# Shaping a nanobody against a nucleotide pyrophosphohydrolase

The target was a nucleotide pyrophosphohydrolase from Streptomycetaceae.

Target sequence: MSDRERLHDAVREVRESYDQLNEQRLGRRWDLTDYALGFVGDVGDLAKLIMAHEGHRTDVAAGRELLAHELSDCLFSLLVIAEATGIDLEARFPADMAALTARIRARITADGPASPADADGGPLPPAAP

Starting nanobody, numbered sequentially along the chain: QVQLQESGGGLVQPGGSLRLSCAASGFTDHFPYMSWVRQAPGEGREWVSSILILDGRTYYDDSVKGRFTIARDNVKNTLYLLMDSLKSDDTAVYYCTTVSLRIFAVDEDDVWGQGTQVTVSS

Modelled complex:
């Protein structure tokens, strides 16, 4: 079994276990909005832990184990949202990163230094034949 | 830290009405569900109703639909359970509780109030 399959199986097991618990305590399962709201809270906690890790906050405990737990929770939330919306993140992520890299490269080329004629305020050179 | 305190219970005749209150304080930037749960003597706890704090969506157990209304006063930070058409089967201690949406909060106890007694007797 691949590491990818193990990750998805672990996410499913957590989701199914929460479905049972939430039927008991809420009379219902969490829906997509519930997972999204939980994710927003966990992103806030991750930001606080990162600030503590970098020395920008002293009122939040810093620790590698706490940071690892928050990263896992954020990853779980993204994977559950992708599954619930039918988005294949494993296919999308490499393609989206490649497209983003191409757009960044194009912007670097387009924002390159001005020609000497533009720098002097003189007329632009004529187009090459 | 969240703190919850229920009030408004009492003795009523069948068909009567009560309003339960839950004063809440100490909320952080998390957006939990708040719930009413009841427990009759010698029985397990039974979920009654919930409201999502963020947007006010409400949910009810089938046994109370159309008779009970959960509501929140955002100004007073108070949760209510409006109980109409009360039956003897509604006799229980009613608790106000919170349920976190954070995945790793499963290791933390839900916050519970002390409970308020509702008795419906003919």
């Amino acid at each position: 079994m691949s590491d990818r399959e193990r990750l998805h199986d672990a996410v499913r097991e957590v989701r199914e276990s929460y479905d049972q618990l939430n039927e008991q305590r809420l009379g219902r399962r969490w829906d997509l909005t519930d997972y999204a709201l939980g994710f927003v809270g966990d992103v806030g906690d991750l930001a606080k832990l990162i600030m503590a890790h970098e020395g920008h906050r002293t009122d939040v405990a810093a620790g590698r184990e706490l940071l690892a737990h928050e990263l896992s929770d954020c990853l779980f939330s993204l994977l559950v949202i992708a599954e619930a919306t039918g988005i294949d993140l494993e296919a999308r992520f490499p393609a989206d990163m490649a497209a983003l890299t191409a757009r960044i490269r194009a912007r670097i080329t387009a924002d390159g230094p001005a020609s000497p004629a533009d720098a002097d305020g003189g007329p632009l050179p004529p187009a090459a034949p | 830290q969240v703190q919850l305190q229920e009030s408004g219970g009492g003795l009523v005749q069948p068909g009567g009405s009560l309003r339960l209150s839950c004063a809440a304080s100490g909320f952080t930037d998390h957006f939990p569900y708040m719930s009413w749960v009841r427990q009759a003597p010698g029985e397990g706890r039974e979920w009654v109703s919930s409201i999502l704090i963020l947007d006010g969506r409400t949910y009810y157990d089938d046994s109370v639909k159309g008779r009970f209304t959960i509501a929140r006063d955002n100004v007073k930070n108070t949760l209510y359970l409006l109980m109409d058409s009360l039956k003897s089967d509604d006799t229980a201690v009613y608790y106000c509780t919170t349920v976190s949406l954070r995945i790793f909060a499963v290791d933390e106890d839900d916050v519970w109030g002390q409970g308020t007694q509702v008795t419906v007797s003919s």

Every structure and binding outcome here came from computation, not from experiment.

## CDR1 and CDR3 against the target helices

Trial 1 made H30Y and V106Y in the starting nanobody, our first reference (the best design so far). Binder H30 grazed target D45, and V106 rested on target Y18. The pair was computed to be unfavorable. No reliable binding pose emerged, so the contacts offered no explanation.

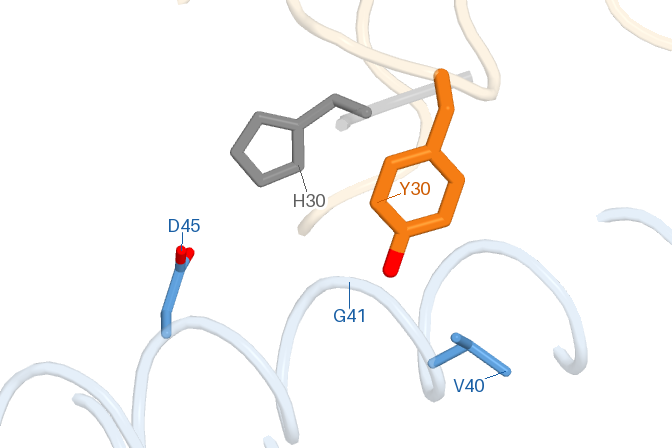
H30Y near target V40, G41 and D45, with the old side chain gray, the new one orange and target residues blue. Dashes in these pictures mark polar contacts in a single prediction; a bond that most other predictions lack is treated as absent in the text.

Trial 2 tried V99I, enlarging a valine that sat against target R25 and L26. The mutation was predicted to be harmless but no improvement, and the reference stayed. Isoleucine kept the same partners, probably because it shares valine's branching next to the backbone.

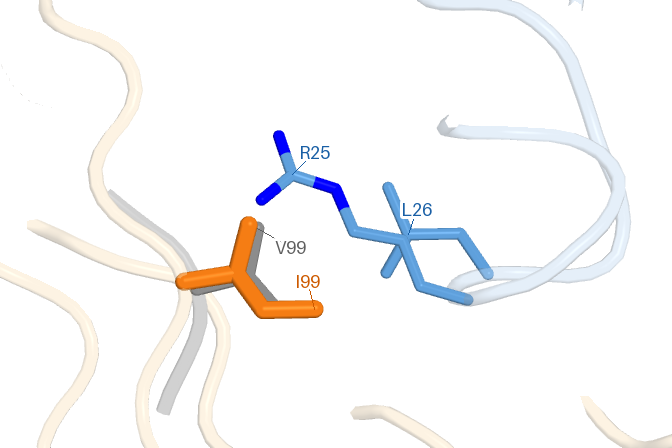
V99I beside target R25 and L26.

Trial 3 combined R102H, F104L and V106P. Binder R102 formed salt bridges with target D45 and E70, F104 lay against target H69 and D73, and V106 met target Y18. By the model, this variant was far less likely to bind. It could not be placed with confidence. Histidine, shorter and mostly neutral, may have been a poor partner for the acids, though the other mutations could also have been responsible.

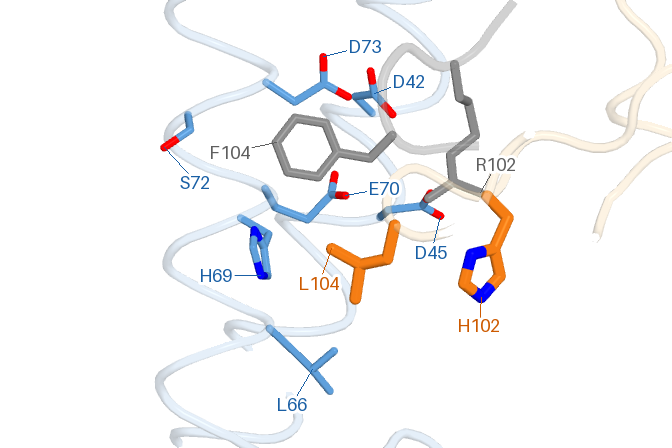
F104L and R102H laid onto the earlier pose, near target D45, H69, E70 and D73.

Trial 4 paired P32F with V106G. Binder P32 had no lasting contact, while V106 leaned on target Y18. The combination was predicted to be helpful and became the reference. F32 also lacked a steady partner, and G106 only brushed Y18. Elsewhere, binder F31 gained packing against target G41, and I103 lost its backbone hydrogen bond to target Y18. Removing a proline and adding a glycine may have let the loops resettle, but neither mutation was tested alone.

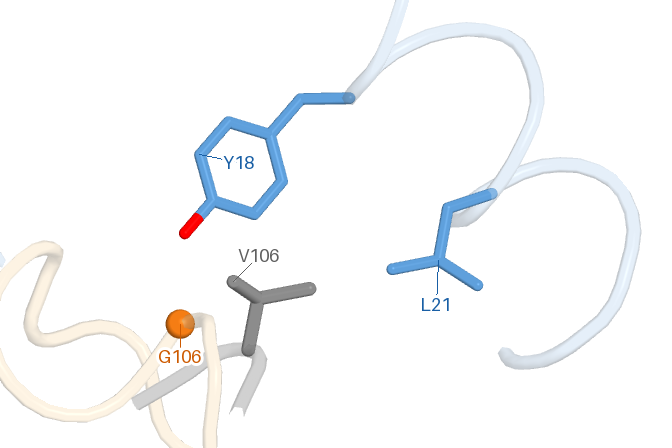
V106G near target Y18 and L21.

## Around target D34 and L37

Trial 5 introduced Y33D and S100Y. Binder Y33 nestled against target L26 and D34 and hydrogen-bonded to target R28 and D34, while S100 skimmed target R25 and W30. The result was computed to be strongly unfavorable, with no dependable pose. Plausibly, aspartate gave up the ring's packing and repelled target D34, and tyrosine at 100 may have added crowding.

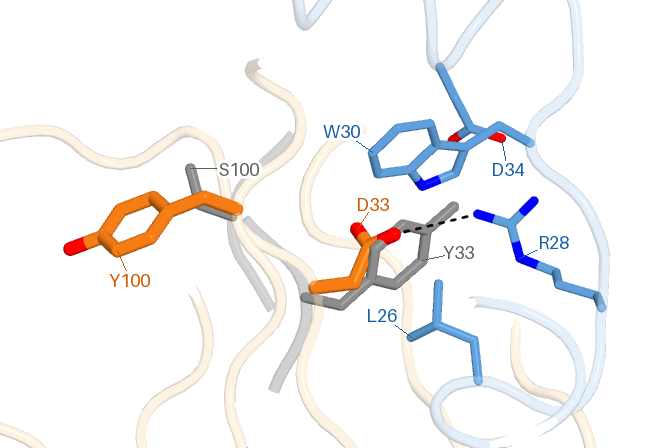
Y33D and S100Y among target L26, R28, W30 and D34.

Trial 6 made a single CDR2 mutation, L54F, where leucine touched target L37. It was predicted to be advantageous and joined the reference. Phenylalanine kept the same partner, so the gain probably came from a broad ring covering that hydrophobic side chain more fully.

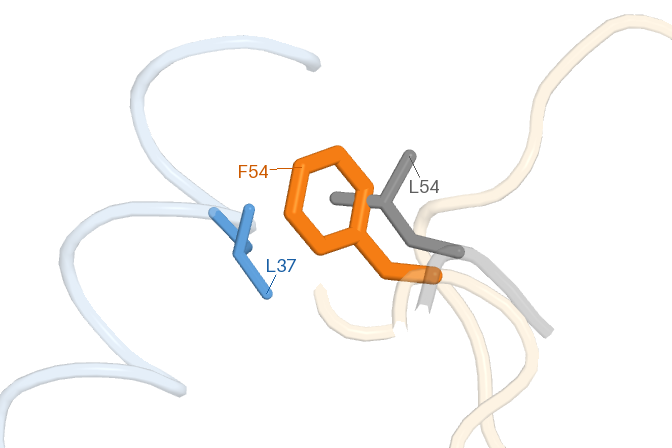
L54F against target L37.

Trial 7 tested F31E and R102E. Binder F31 covered target L37, V40 and G41. R102 lay on target G41 and formed a salt bridge with target D45, although the target's positive K48 was close. The variant was much less likely to bind, by the model, and had no trustworthy pose. One glutamate would have put charge on a nonpolar patch and the other would have faced an acid, so either could have contributed.

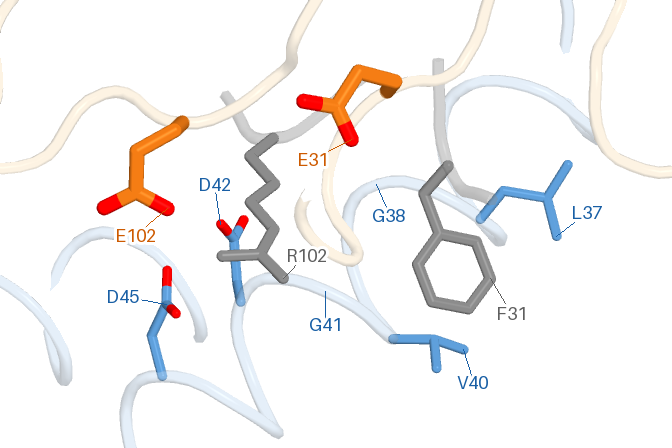
R102E and F31E laid onto the earlier pose, near target L37, V40, G41 and D45.

## Facing target R25 and L26

In trial 8, the mutations were S35R and Y59H. Binder S35 lightly touched target R25 and L26, and Y59 rested against target R28. Together they were predicted to be harmful. R35 packed against target R25 and hydrogen-bonded to its backbone, while H59 packed against and hydrogen-bonded to target R28. Binder R57 gained a salt bridge with target D34 but also came near target R28. Gathering positive charge beside the target's arginines may have outweighed the new bonds.

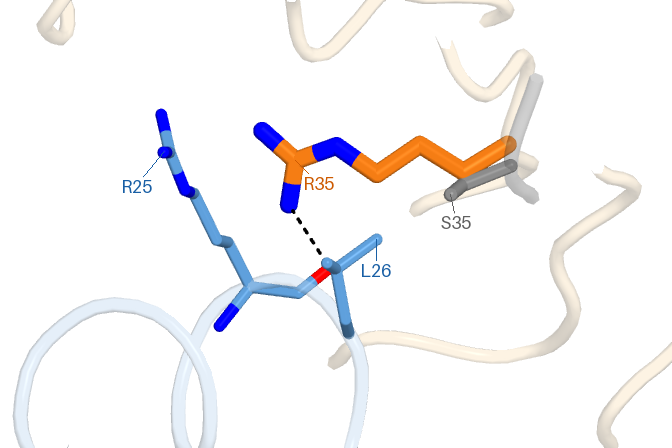
S35R beside target R25 and L26.

Trial 9 returned to the valine lying against target R25 and L26, with V99L. This was computed to be unfavorable. Leucine kept only L26, and binder I103 lost its packing with target W30. Around target R25, binder S35 gained a hydrogen bond to the backbone, W112 gained packing, and R45 brought a like charge close. Since the equally large isoleucine had been tolerated, the likely problem was shape: leucine branches farther from the backbone.

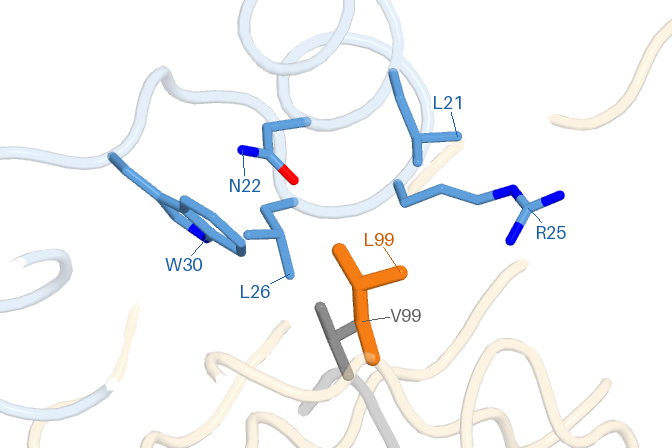
V99L among target L21, N22, R25, L26 and W30.

## CDR3 and the margins of the interface

Trial 10 brought together L101Y and R102G. Binder L101 fitted against target W30, D34 and L37, while R102 touched target G41 and paired with target D45. These mutations were predicted to be severely damaging, and the pose was left uncertain. Glycine could not supply the salt bridge, and tyrosine may have been too bulky for the leucine's place, but their effects were not separated.

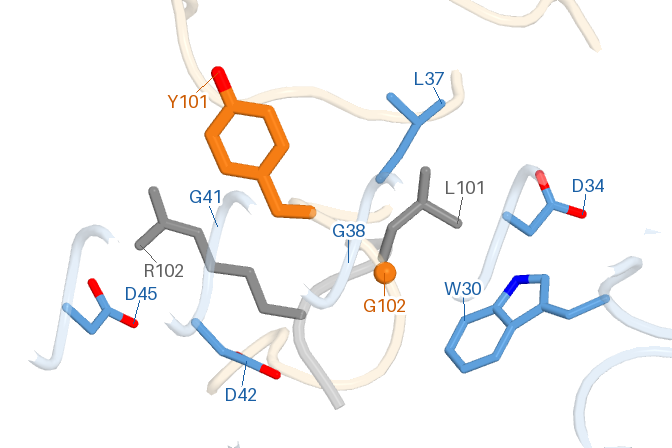
L101Y and R102G laid onto the earlier pose, near target W30, D34, L37, G41 and D45.

Trial 11 made H30G, I53V and D107G, all at binder positions without persistent target contact. By the model, this design was more likely to bind, and it became the reference. The replacements had no steady partners either, so direct contacts did not explain the gain. Freer loops or less negative charge near an acidic surface were possible causes.

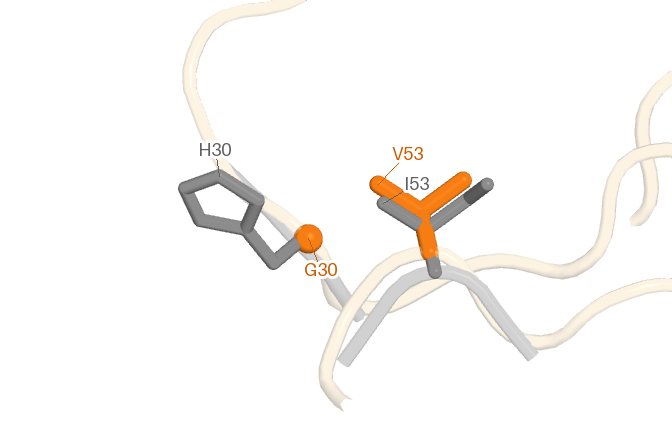
H30G and I53V, with no target residue close enough to draw.

Trial 12 coupled V99D with A105H. Binder V99 contacted target R25 and L26, while A105 sat against target H69 and made a backbone hydrogen bond to target D73. The pair was computed to be highly unfavorable. No convincing pose was found, even though aspartate might seem a natural partner for target R25. Position 99 may have needed nonpolar packing more than charge, or histidine may not have fitted at 105.

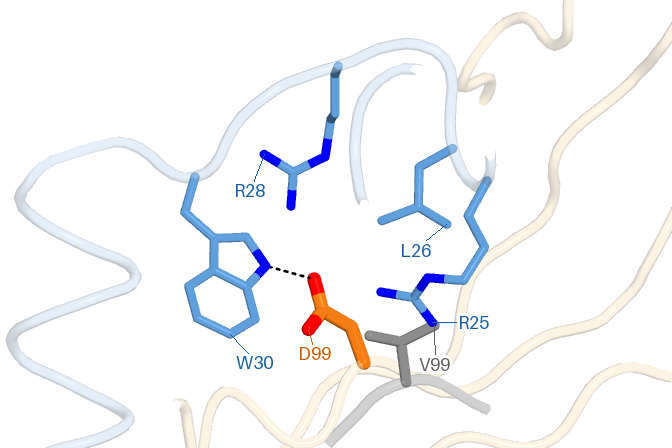
V99D near target R25, L26, R28 and W30.

Trial 13 comprised V99E, F104V and A105R. Binder V99 lay against target R25 and L26, F104 by now only grazed target Y18 and D73, and A105 engaged target H69 and D73. The set was predicted to be very harmful and gave no reliable placement. As in the previous trial, an acid at 99 came with a larger residue at 105, so either could have disturbed the fit, as could losing the ring at 104.

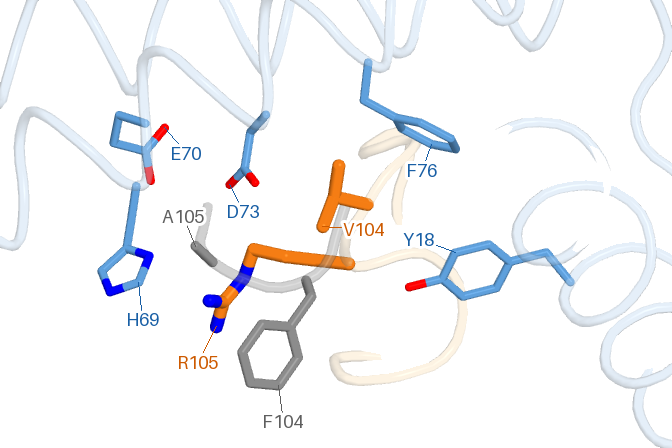
F104V and A105R near target Y18, H69, E70, D73 and F76.

## The CDR1 aromatics alongside CDR3

Trial 14 joined Y33R, V99Y and G106N. Binder Y33 engaged target L26, R28 and D34, V99 met target R25 and L26, and G106 now made a backbone hydrogen bond to target D73. Binding was far less likely, by the model, and no clear pose emerged. Repulsion from target R28, crowding at 99 and lost flexibility at 106 were all plausible causes.

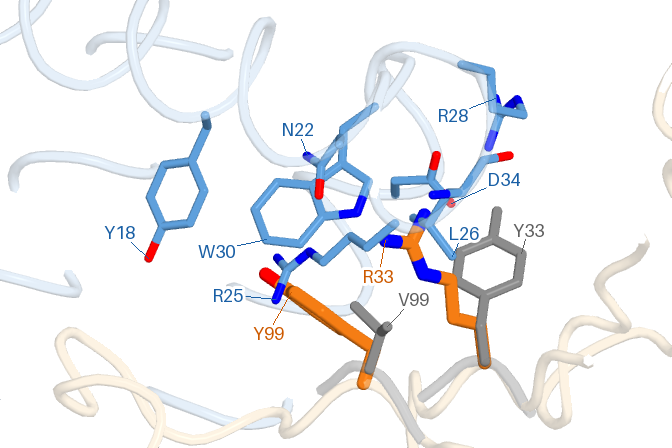
Y33R and V99Y laid onto the earlier pose, near target R25, L26, R28 and D34.

Trial 15 installed tryptophans through Y33W and S100W. Binder Y33 had packed against target L26 and D34 and hydrogen-bonded to target R28 and D34, while S100 just reached target R25 and W30. The change was predicted to be highly damaging, with the pose unresolved. Tryptophan kept an aromatic ring at 33 but lacked tyrosine's hydroxyl, and its bulk may have been too much at either site.

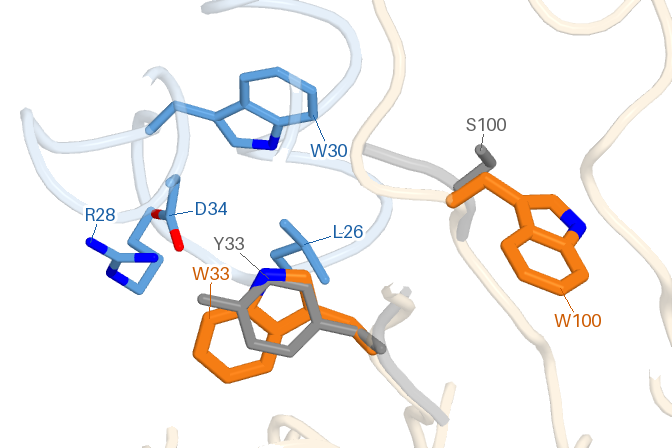
Y33W and S100W among target L26, R28, W30 and D34.

Trial 16 applied F31G and G106P. Binder F31 spread over target L37, V40 and G41, and G106 had its backbone hydrogen bond to target D73. This was computed to be very unfavorable. G31 had no stable contact, and P106 packed against target Y18 in place of bonding to D73. Binder I103 switched its backbone hydrogen bond from target D42 to Y18, A105 lost its packing with target H69, and L52 gained contact with target L37. The missing ring and a stiffer CDR3, with no backbone NH at 106, may both have mattered.

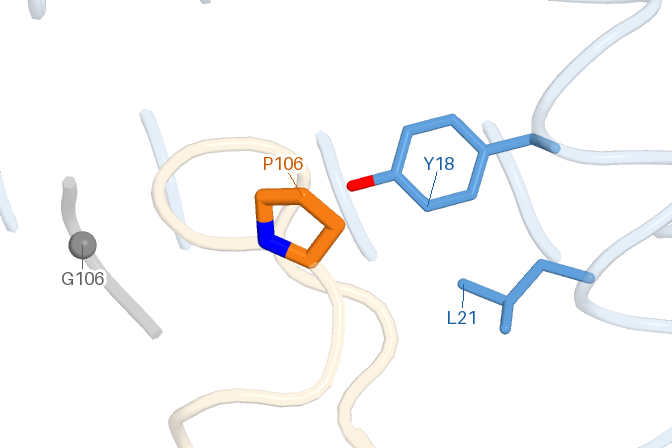
G106P near target Y18 and L21, with the old binder laid onto the new pose.

## The whole interface

The best design was the reference from trial 11, carrying H30G, P32F, I53V, L54F, V106G and D107G. By the model, it was far more likely to bind than the starting nanobody, although confidence in its interface was only moderate.

Final sequence: QVQLQESGGGLVQPGGSLRLSCAASGFTDGFFYMSWVRQAPGEGREWVSSILVFDGRTYYDDSVKGRFTIARDNVKNTLYLLMDSLKSDDTAVYYCTTVSLRIFAGGEDDVWGQGTQVTVSS

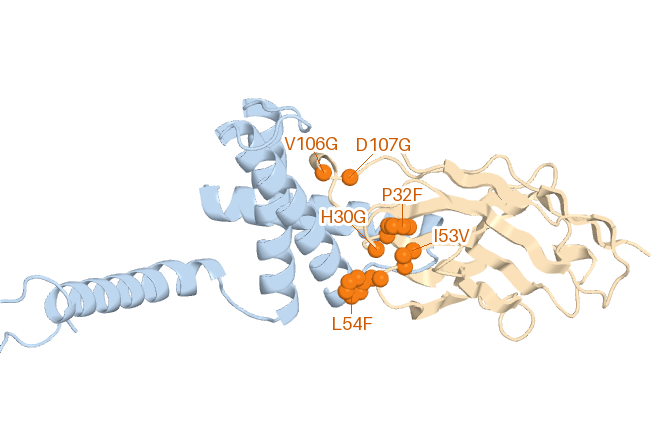
The final complex, with the target pale blue, the binder pale orange and side chains that differ from the start as orange spheres.

The predictions favored hydrophobic cover around target L37, supplied by binder F31, F54 and L101, with phenylalanine preferred to leucine at 54. At target R25 and L26, alongside binder W47, they favored valine or isoleucine at 99. They also supported keeping binder Y33 for its hydrogen bonds to target R28 and D34, and the positive R102 for target D45, although both were only ever mutated in combination. Binder I103, never varied, supplied nonpolar packing against target Y18, W30 and F76, while the small A105 and G106 suited backbone bonding to target D73.

The changes to avoid, by these predictions, were leucine at 99 and combinations that put acids at binder positions 31, 33, 99 or 102, added bulk at 100 or 105, placed proline at 106, or brought more positive charge toward target R25 and R28.